Client: The target is a DUF4265 domain-containing protein from Pontibacter, possibly just one domain of it: MKKIIFKFWNDILDEDYVERVWAEPIDEEKGHYKIDNIPYFVTSYSDGDVVRVENEFEELVVKELIKPSGNTTINIIFFECANKQGVLDKLTSFGCEYEGMENFITGYYSVNVPEAVDYKPIYKLLNELELAEQLSFREA

The starting nanobody, numbered sequentially along its chain, is: QVQLVESGGGLVQAGGSLRLSCAASGSLGGIFYMGWYRQAPGKQRELVAAIYSSGIIRYADSVKGRFTLSRDNAKNTVYLQMNSLKPEDTAVYYCNVLDNGNYWGQGTQVTVSS

The predicted pose of the binder on its target:
Amino acid sequence: MKKIIFKFWNDILDEDYVERVWAEPIDEEKGHYKIDNIPYFVTSYSDGDVVRVENEFEELVVKELIKPSGNTTINIIFFECANKQGVLDKLTSFGCEYEGMENFITGYYSVNVPEAVDYKPIYKLLNELELAEQLSFREA
Amino acid sequence: QVQLVESGGGLVQAGGSLRLSCAASGSLGGIFYMGWYRQAPGKQRELVAAIYSSGIIRYADSVKGRFTLSRDNAKNTVYLQMNSLKPEDTAVYYCNVLDNGNYWGQGTQVTVSS
């Protein structure tokens, strides 16, 4: 397992402009790594994706998607009125996994929806809660 | 890449007002939220106000009723109207945009004299 990096533009505040994820080397000579982490902030990447990296100043920086996993990443921000744990437990019961980043953004969760899991009931649940102003969500 | 341009900070007497703005530009994929954090010397960065893609606006308890966040969607710009300023509001205010990544402005100093 190695850390690979998504760089956002503008590196004045380096720790705020980088996202690090764990990845498994697939072919180090080609720079191919499999993401082994639910991405938190970056969009268009999911757990299990195979990406190409380049070495930049001793860091492995993600450059392009090679092979999508088929998984979907959802980001959720729970508002204080929400039954956060109840929603998270329900997502787990559908077969999802999640990670919280509340130290950076209050109420923020990143959810992995595996390819085999039916997305429709998940979307219906989250959309109903968003309309009730209990959370905000997006497909990353 | 995405760029954030912040403006509107400065020195003001207690009870006064300031208006901050933050314009996001560049390769935006769809803003999940835009808002403001602040950090006083020796303290952790804290959320002040944010507007989410759902249209919902949230405020820190310490600023409710005094600060108003608004957005100009056509310009991808948020404004923070800060009224009834207190010395406790003294901090560097950072624009934060979550879109296809987590982006931060360089910060603008707000100083409220007693």
């Amino acid at each position: 397992m190695k850390k690979i990096i998504f760089k956002f533009w503008n590196d004045i505040l380096d720790e705020d402009y980088v996202e690090r994820v764990w990845a498994e080397p697939i072919d180090e000579e080609k720079g191919h790594y499999k993401i082994d982490n639910i991405p938190y902030f970056v969009t268009s990447y999911s757990d299990g994706d195979v990406v190409r990296v380049e070495n930049e100043f001793e860091e492995l920086v993600v450059k392009e998607l090679i092979k999508p996993s088929g998984n979907t990443t959802i980001n959720i921000i729970f508002f204080e009125c929400a039954n956060k744990q109840g929603v998270l437990d329900k997502l787990t019961s559908f077969g999802c996994e999640y990670e919280g980043m509340e130290n950076f953004i209050t109420g923020y969760y990143s959810v992995n929806v595996p390819e085999a899991v039916d997305y429709k009931p998940i979307y219906k649940l989250l959309n109903e809660l968003e309309l009730a102003e209990q959370l905000s969500f997006r497909e990353a | 890449q995405v760029q954030l341009v912040e403006s509107g900070g400065g020195l003001v007497q207690a009870g006064g007002s300031l208006r901050l703005s933050c314009a996001a530009s560049g390769s935006l994929g769809g803003i999940f939220y835009m808002g403001w954090y602040r950090q006083a010397p020796g303290k952790q960065r804290e959320l002040v106000a944010a507007i989410y893609s759902s249209g919902i606006i949230r405020y820190a308890d310490s600023v409710k009723g005094r600060f108003t966040l608004s957005r100009d969607n056509a310009k991808n710009t948020v404004y923070l109207q800060m009224n009834s300023l207190k010395p406790e509001d003294t901090a560097v205010y950072y624009c934060n945009v979550l879109d296809n990544g987590n982006y931060w402005g360089q910060g603008t100093q707000v100083t409220v004299s007693s």

How does it sit?

Consultant: Every structure here, and every gain, loss or tie, is estimated by computation rather than measured. In CDR1, the binder's F32 lies across the target's strands, against N75, I77, Y108, S136, F137 and R138, while Y33 meets I77 and I105. In CDR2, Y52, I56 and R58 gather around target F79, and R58 forms a salt bridge with E80. CDR3 reaches target F8, F41, Y108 and R138, and the framework touches W9, I12 and Y17. This design is our reference until a mutant outdoes it.

Client: What does S54A do in the binder?

Consultant: The prediction is essentially unchanged, so the reference stays. S54, in CDR2, rests against E130 on a target helix, and alanine does the same. The serine hydroxyl seems to add little here.

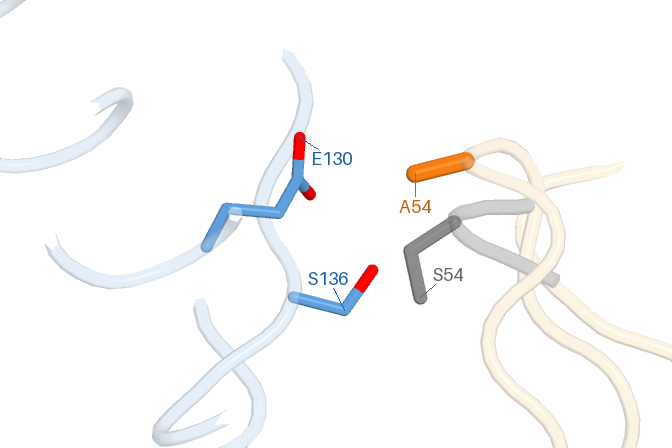
S54A beside target E130 and S136, with the old side chain gray, the new one orange and target residues blue. Here and below, any dashes link polar atoms that lie close in one sampled model; only those that persist from model to model count as bonds in the text.

Client: And G30W/Y52L?

Consultant: That mutant comes out far behind in the prediction and is dropped. G30 in CDR1 only grazes target R138, whereas Y52 lies against I77, F79 and S136. The mutant has no reliable placement on the target. Tryptophan may crowd a spot suited to glycine, or leucine may cover less surface than the ring, but the two effects cannot be separated.

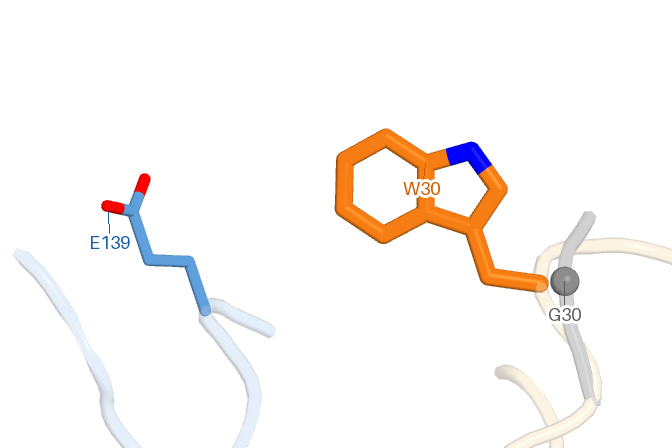
G30W overlaid on the reference pose, with target E139.

Client: How about F32V/N100Y?

Consultant: By the model, it is far less likely to bind, and we keep the reference. Valine replaces the ring that spans the target's strands, while tyrosine enlarges a CDR3 residue that only brushes target F8, F41, V42 and T43. No dependable pose emerges. Losing the broad coverage of F32 is a plausible cause, though N100Y could be responsible too.

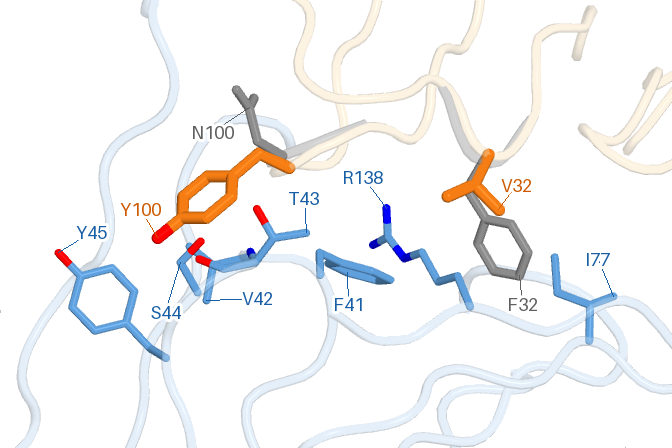
F32V/N100Y overlaid on the reference pose, with target residues including F41, T43, I77 and R138.

Client: What happens with R58W/N100E?

Consultant: The modelled interaction gets much weaker, so neither change is kept. R58 lies on target F79 and pairs with E80, and tryptophan cannot form that salt bridge. Glutamate at 100 adds a charge near the target's F8 and F41 rings. Either could hurt, and without a credible pose I cannot say which does.

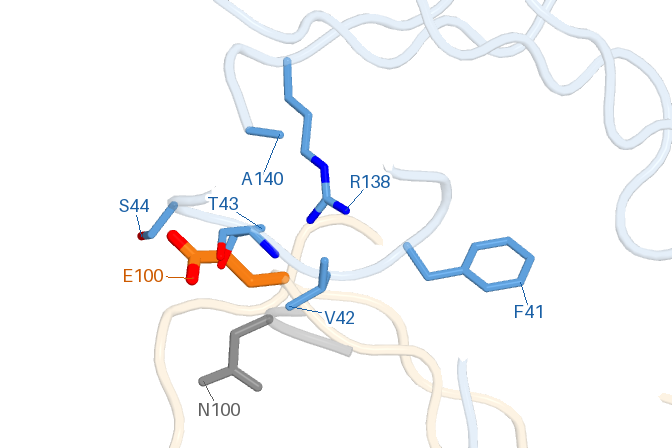
N100E overlaid on the reference pose, with target residues including F41, V42, T43 and R138.

Client: What about N102L?

Consultant: It scores above the reference in the prediction and takes its place. N102 in CDR3 touches target F41; leucine keeps that contact and also reaches I105. Both are hydrophobic, so a nonpolar side chain probably suits them better than an amide, which gives up water when buried. The design gains even though framework Q106 loses touch with target I12.

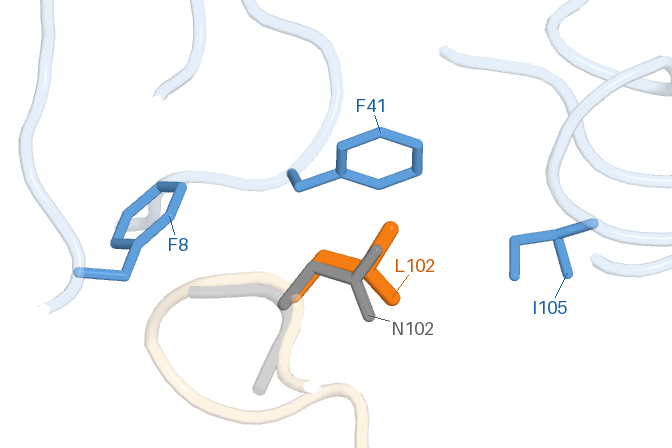
N102L with target F8, F41 and I105.

Client: With L102 in place, what does Y33S/L98V do?

Consultant: The modelled interaction gets stronger, and both changes join the reference. Y33 lay against target I77 and I105, whereas serine hardly reaches I77. In CDR3, position 98 trades target F41 and Y108 for I105. Meanwhile the binder's S53 and the backbone of S54 gain hydrogen bonds to target S136, which S54 now also rests against. Smaller side chains may let CDR2 settle onto that strand, but the credit belongs to the pair.

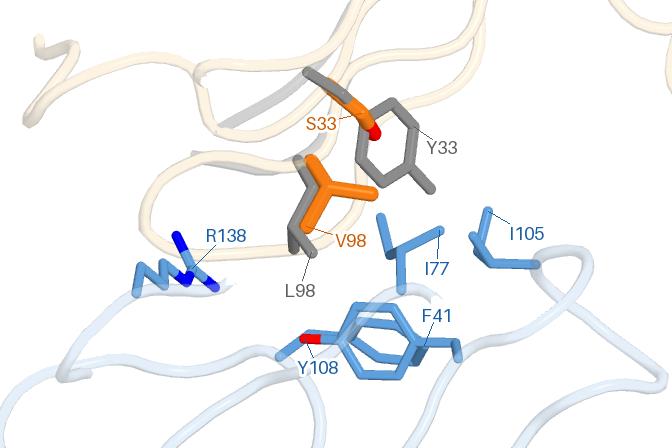
Y33S/L98V with target F41, I77, I105, Y108 and R138.

Client: How does Y52R/S53R fare?

Consultant: It falls far below the reference in the prediction and is set aside. Y52 covers target I77 and F79, and S53 hydrogen-bonds to S136. The mutant cannot be placed with confidence. Two long, charged side chains may fit poorly where a ring and a small hydroxyl sit, although either one could be the problem.

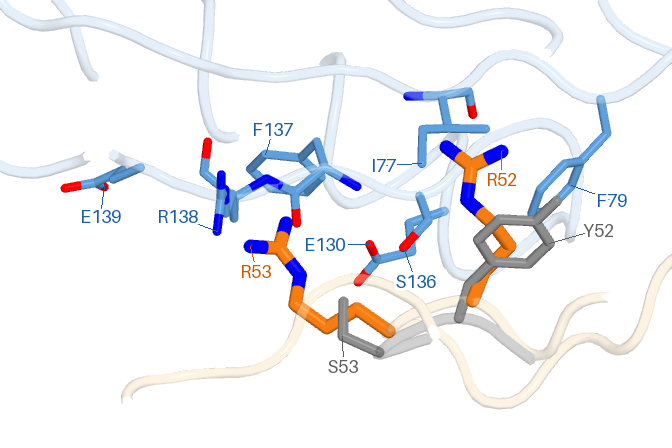
Y52R/S53R overlaid on the reference pose, with target residues including I77, F79, E130 and S136.

Client: And S54R?

Consultant: The model calls it about even, so serine stays. Arginine keeps the contact with target E130, adds a salt bridge to it, hydrogen-bonds to N127 and touches L131. It also gives up the packing and backbone hydrogen bond that serine has with S136. The gains and losses may simply cancel: a new salt bridge does not guarantee a better design.

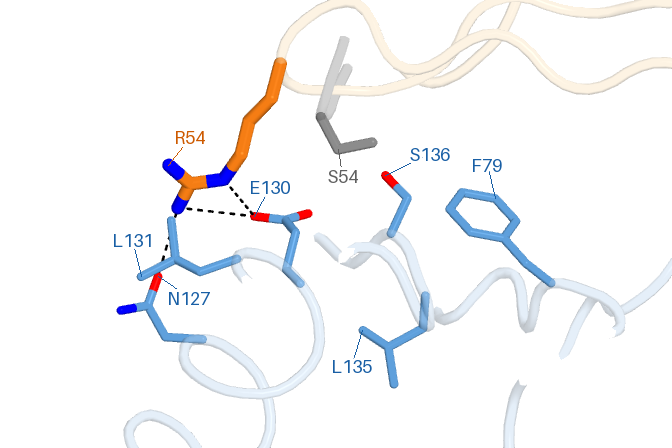
S54R with target residues including N127, E130, L131 and S136.

Client: What does Y52F do?

Consultant: It scores level with the reference in the prediction and is not adopted. Phenylalanine holds on to target I77 and F79 and also touches S136, while the binder's S54 loses its contacts with S136. This suggests that the ring does the work at 52 and the hydroxyl is dispensable.

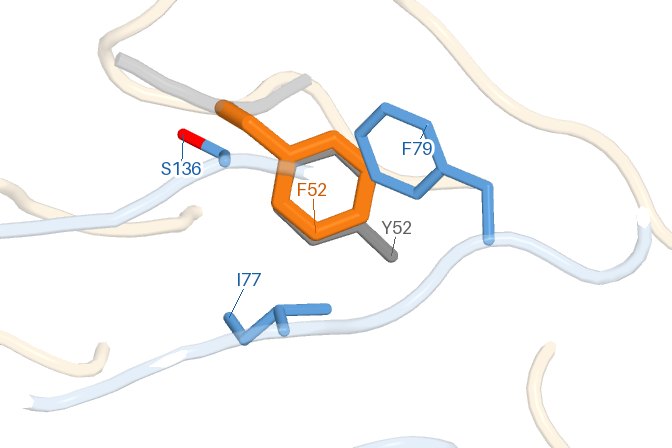
Y52F with target I77, F79 and S136.

Client: What about S33T?

Consultant: The modelled interaction becomes much weaker, and we stay with serine. Where S33 skims target I77, threonine has no lasting contact. The binder shifts its pose, and its R58 comes off target F79. A branch so close to the backbone might disturb CDR1, but the contacts do not explain a drop this large.

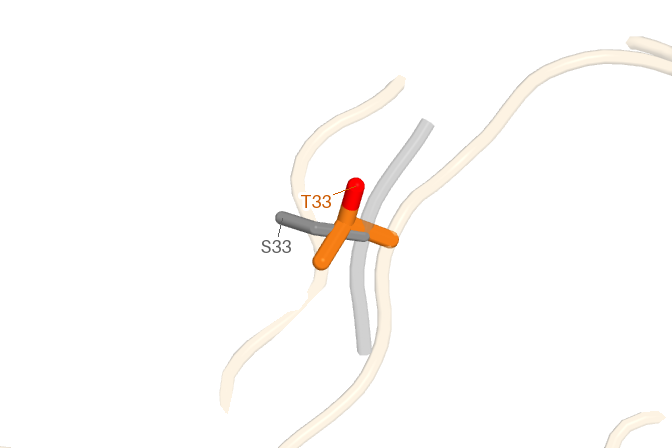
S33T with the old binder overlaid on the new pose, and no target residue close enough to draw.

Client: And S53G?

Consultant: That is a tie in the prediction, leaving the reference as it is. Glycine loses the serine's hydrogen bond to target S136 and only just touches that residue, and the binder's S54 stops packing there too. The hydrogen bond from 53 therefore looks optional.

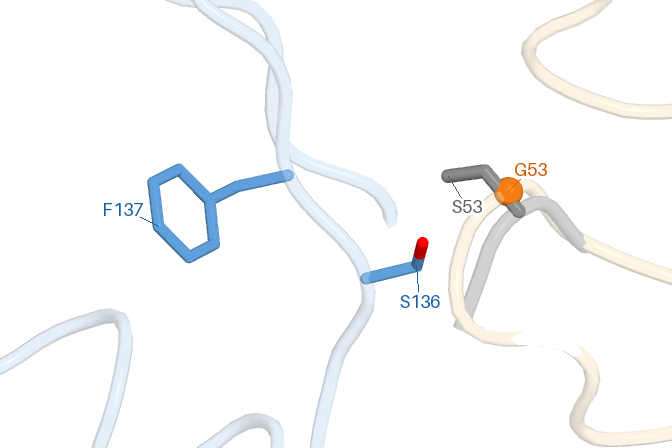
S53G with target S136 and F137.

Client: How about D99G?

Consultant: By the model, it is about as likely to bind, so D99 remains. This CDR3 residue hydrogen-bonds to target R138 through its backbone, which glycine can do as well. S54 again loses its packing on target S136, at no evident cost. The acidic side chain seems unnecessary, even with an arginine nearby.

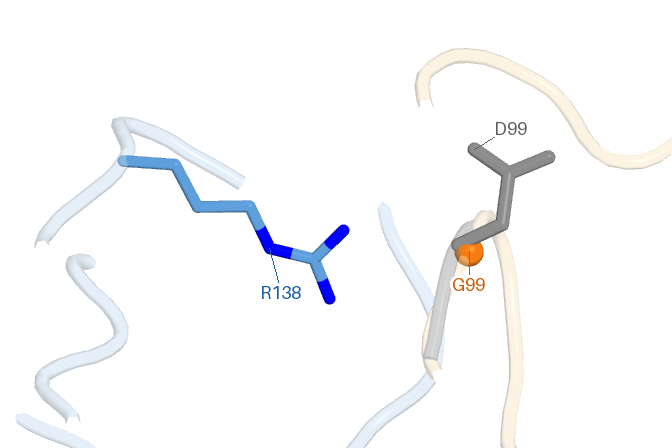
D99G with target R138.

Client: What happens with S54D?

Consultant: This mutant comes out far behind in the prediction and is discarded. Serine touches target E130 and S136, but aspartate keeps no stable contact. The pose moves, the binder's S53 loses its hydrogen bond to S136, and Q1 no longer packs on target W9. Since alanine and arginine are both tolerated here, repulsion between aspartate and E130 is a reasonable inference.

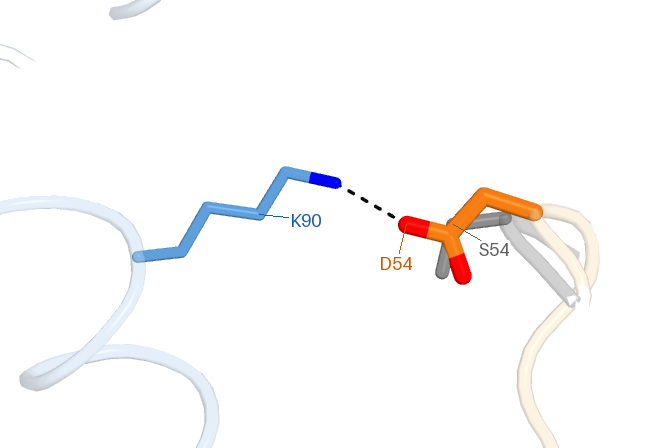
S54D with the old binder overlaid on the new pose, and target K90.

Client: And S33N?

Consultant: The model makes it much less likely to bind, so serine stays. The light touch of S33 on target I77 gives way to a mutant with no trustworthy pose. Threonine and asparagine are both larger than serine, yet the starting design accommodates tyrosine, alongside L98. Size alone is thus no explanation, and the tolerance at 33 may depend on its neighbours.

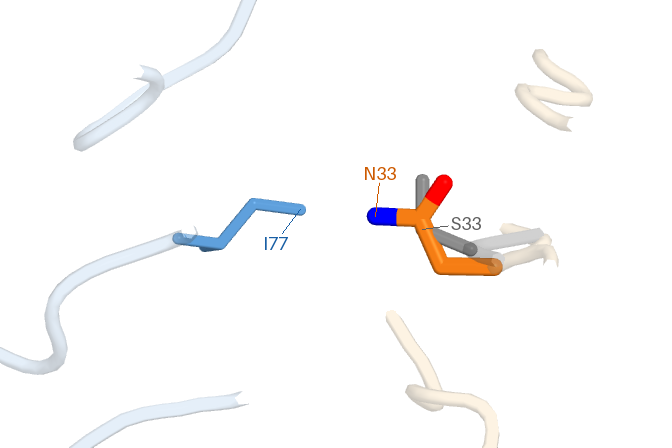
S33N overlaid on the reference pose, with target I77.

Client: What does Y103F do?

Consultant: It comes out ahead in the prediction and becomes the reference. Y103 in CDR3 lies against target F8, and phenylalanine contacts both F8 and Y17. The binder's N100 also settles against F8, while S54 stops packing on target S136. Without its hydroxyl, the ring may fit more comfortably into this aromatic patch.

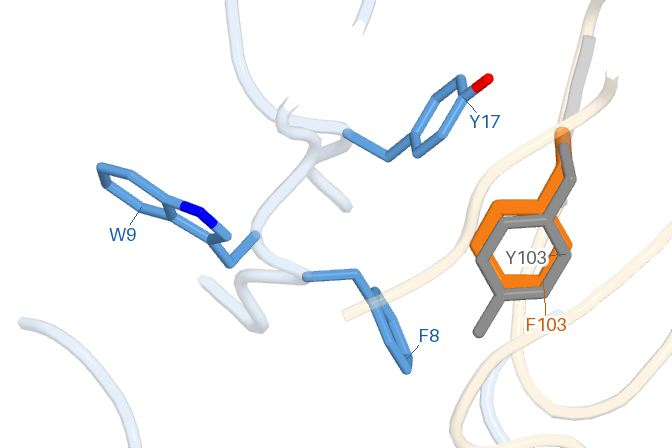
Y103F with target F8, W9 and Y17.

Client: Which design is best overall?

Consultant: The one carrying Y33S/L98V/N102L/Y103F, which the model puts far ahead of the start, with a confidently predicted interface: QVQLVESGGGLVQAGGSLRLSCAASGSLGGIFSMGWYRQAPGKQRELVAAIYSSGIIRYADSVKGRFTLSRDNAKNTVYLQMNSLKPEDTAVYYCNVVDNGLFWGQGTQVTVSS

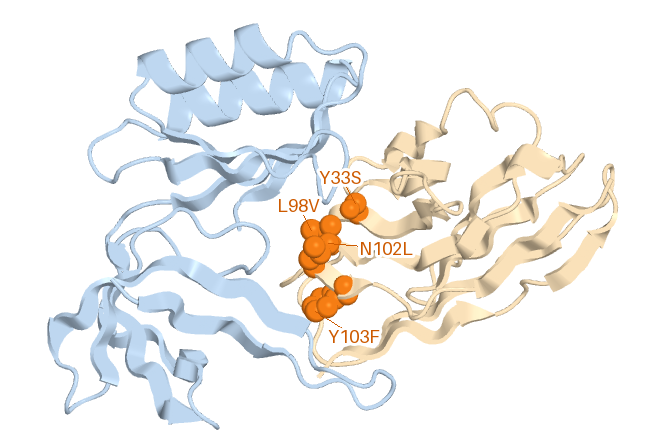
The whole final complex, with the target pale blue, the binder pale orange and the side chains that differ from the start as orange spheres.

Client: So what does this target want from a binder?

Consultant: The predictions favor hydrophobic side chains in CDR3: leucine at 102 against target F41, F104 and I105, and phenylalanine at 103 against F8 and Y17. They also favor serine at 33 together with valine at 98, which meets target I105. F32 spans the target's strands, though it is never changed alone. Either tyrosine or phenylalanine at 52 covers target I77 and F79, with I56 and R58 also on F79. The framework helps, with Y37 and W104 on target I105 and the N-terminus along W9.

Polar contacts look more negotiable. Position 99 bonds through its backbone, 53 accepts glycine, and 54 accepts alanine or arginine. The starting salt bridge from R58 to target E80 is absent from the final design.

The predictions argue against aspartate at 54, next to target E130, and against threonine or asparagine at 33. They also disfavor the paired changes that remove the ring at 32 or 52, or the arginine at 58, though in each case the accompanying change may be to blame.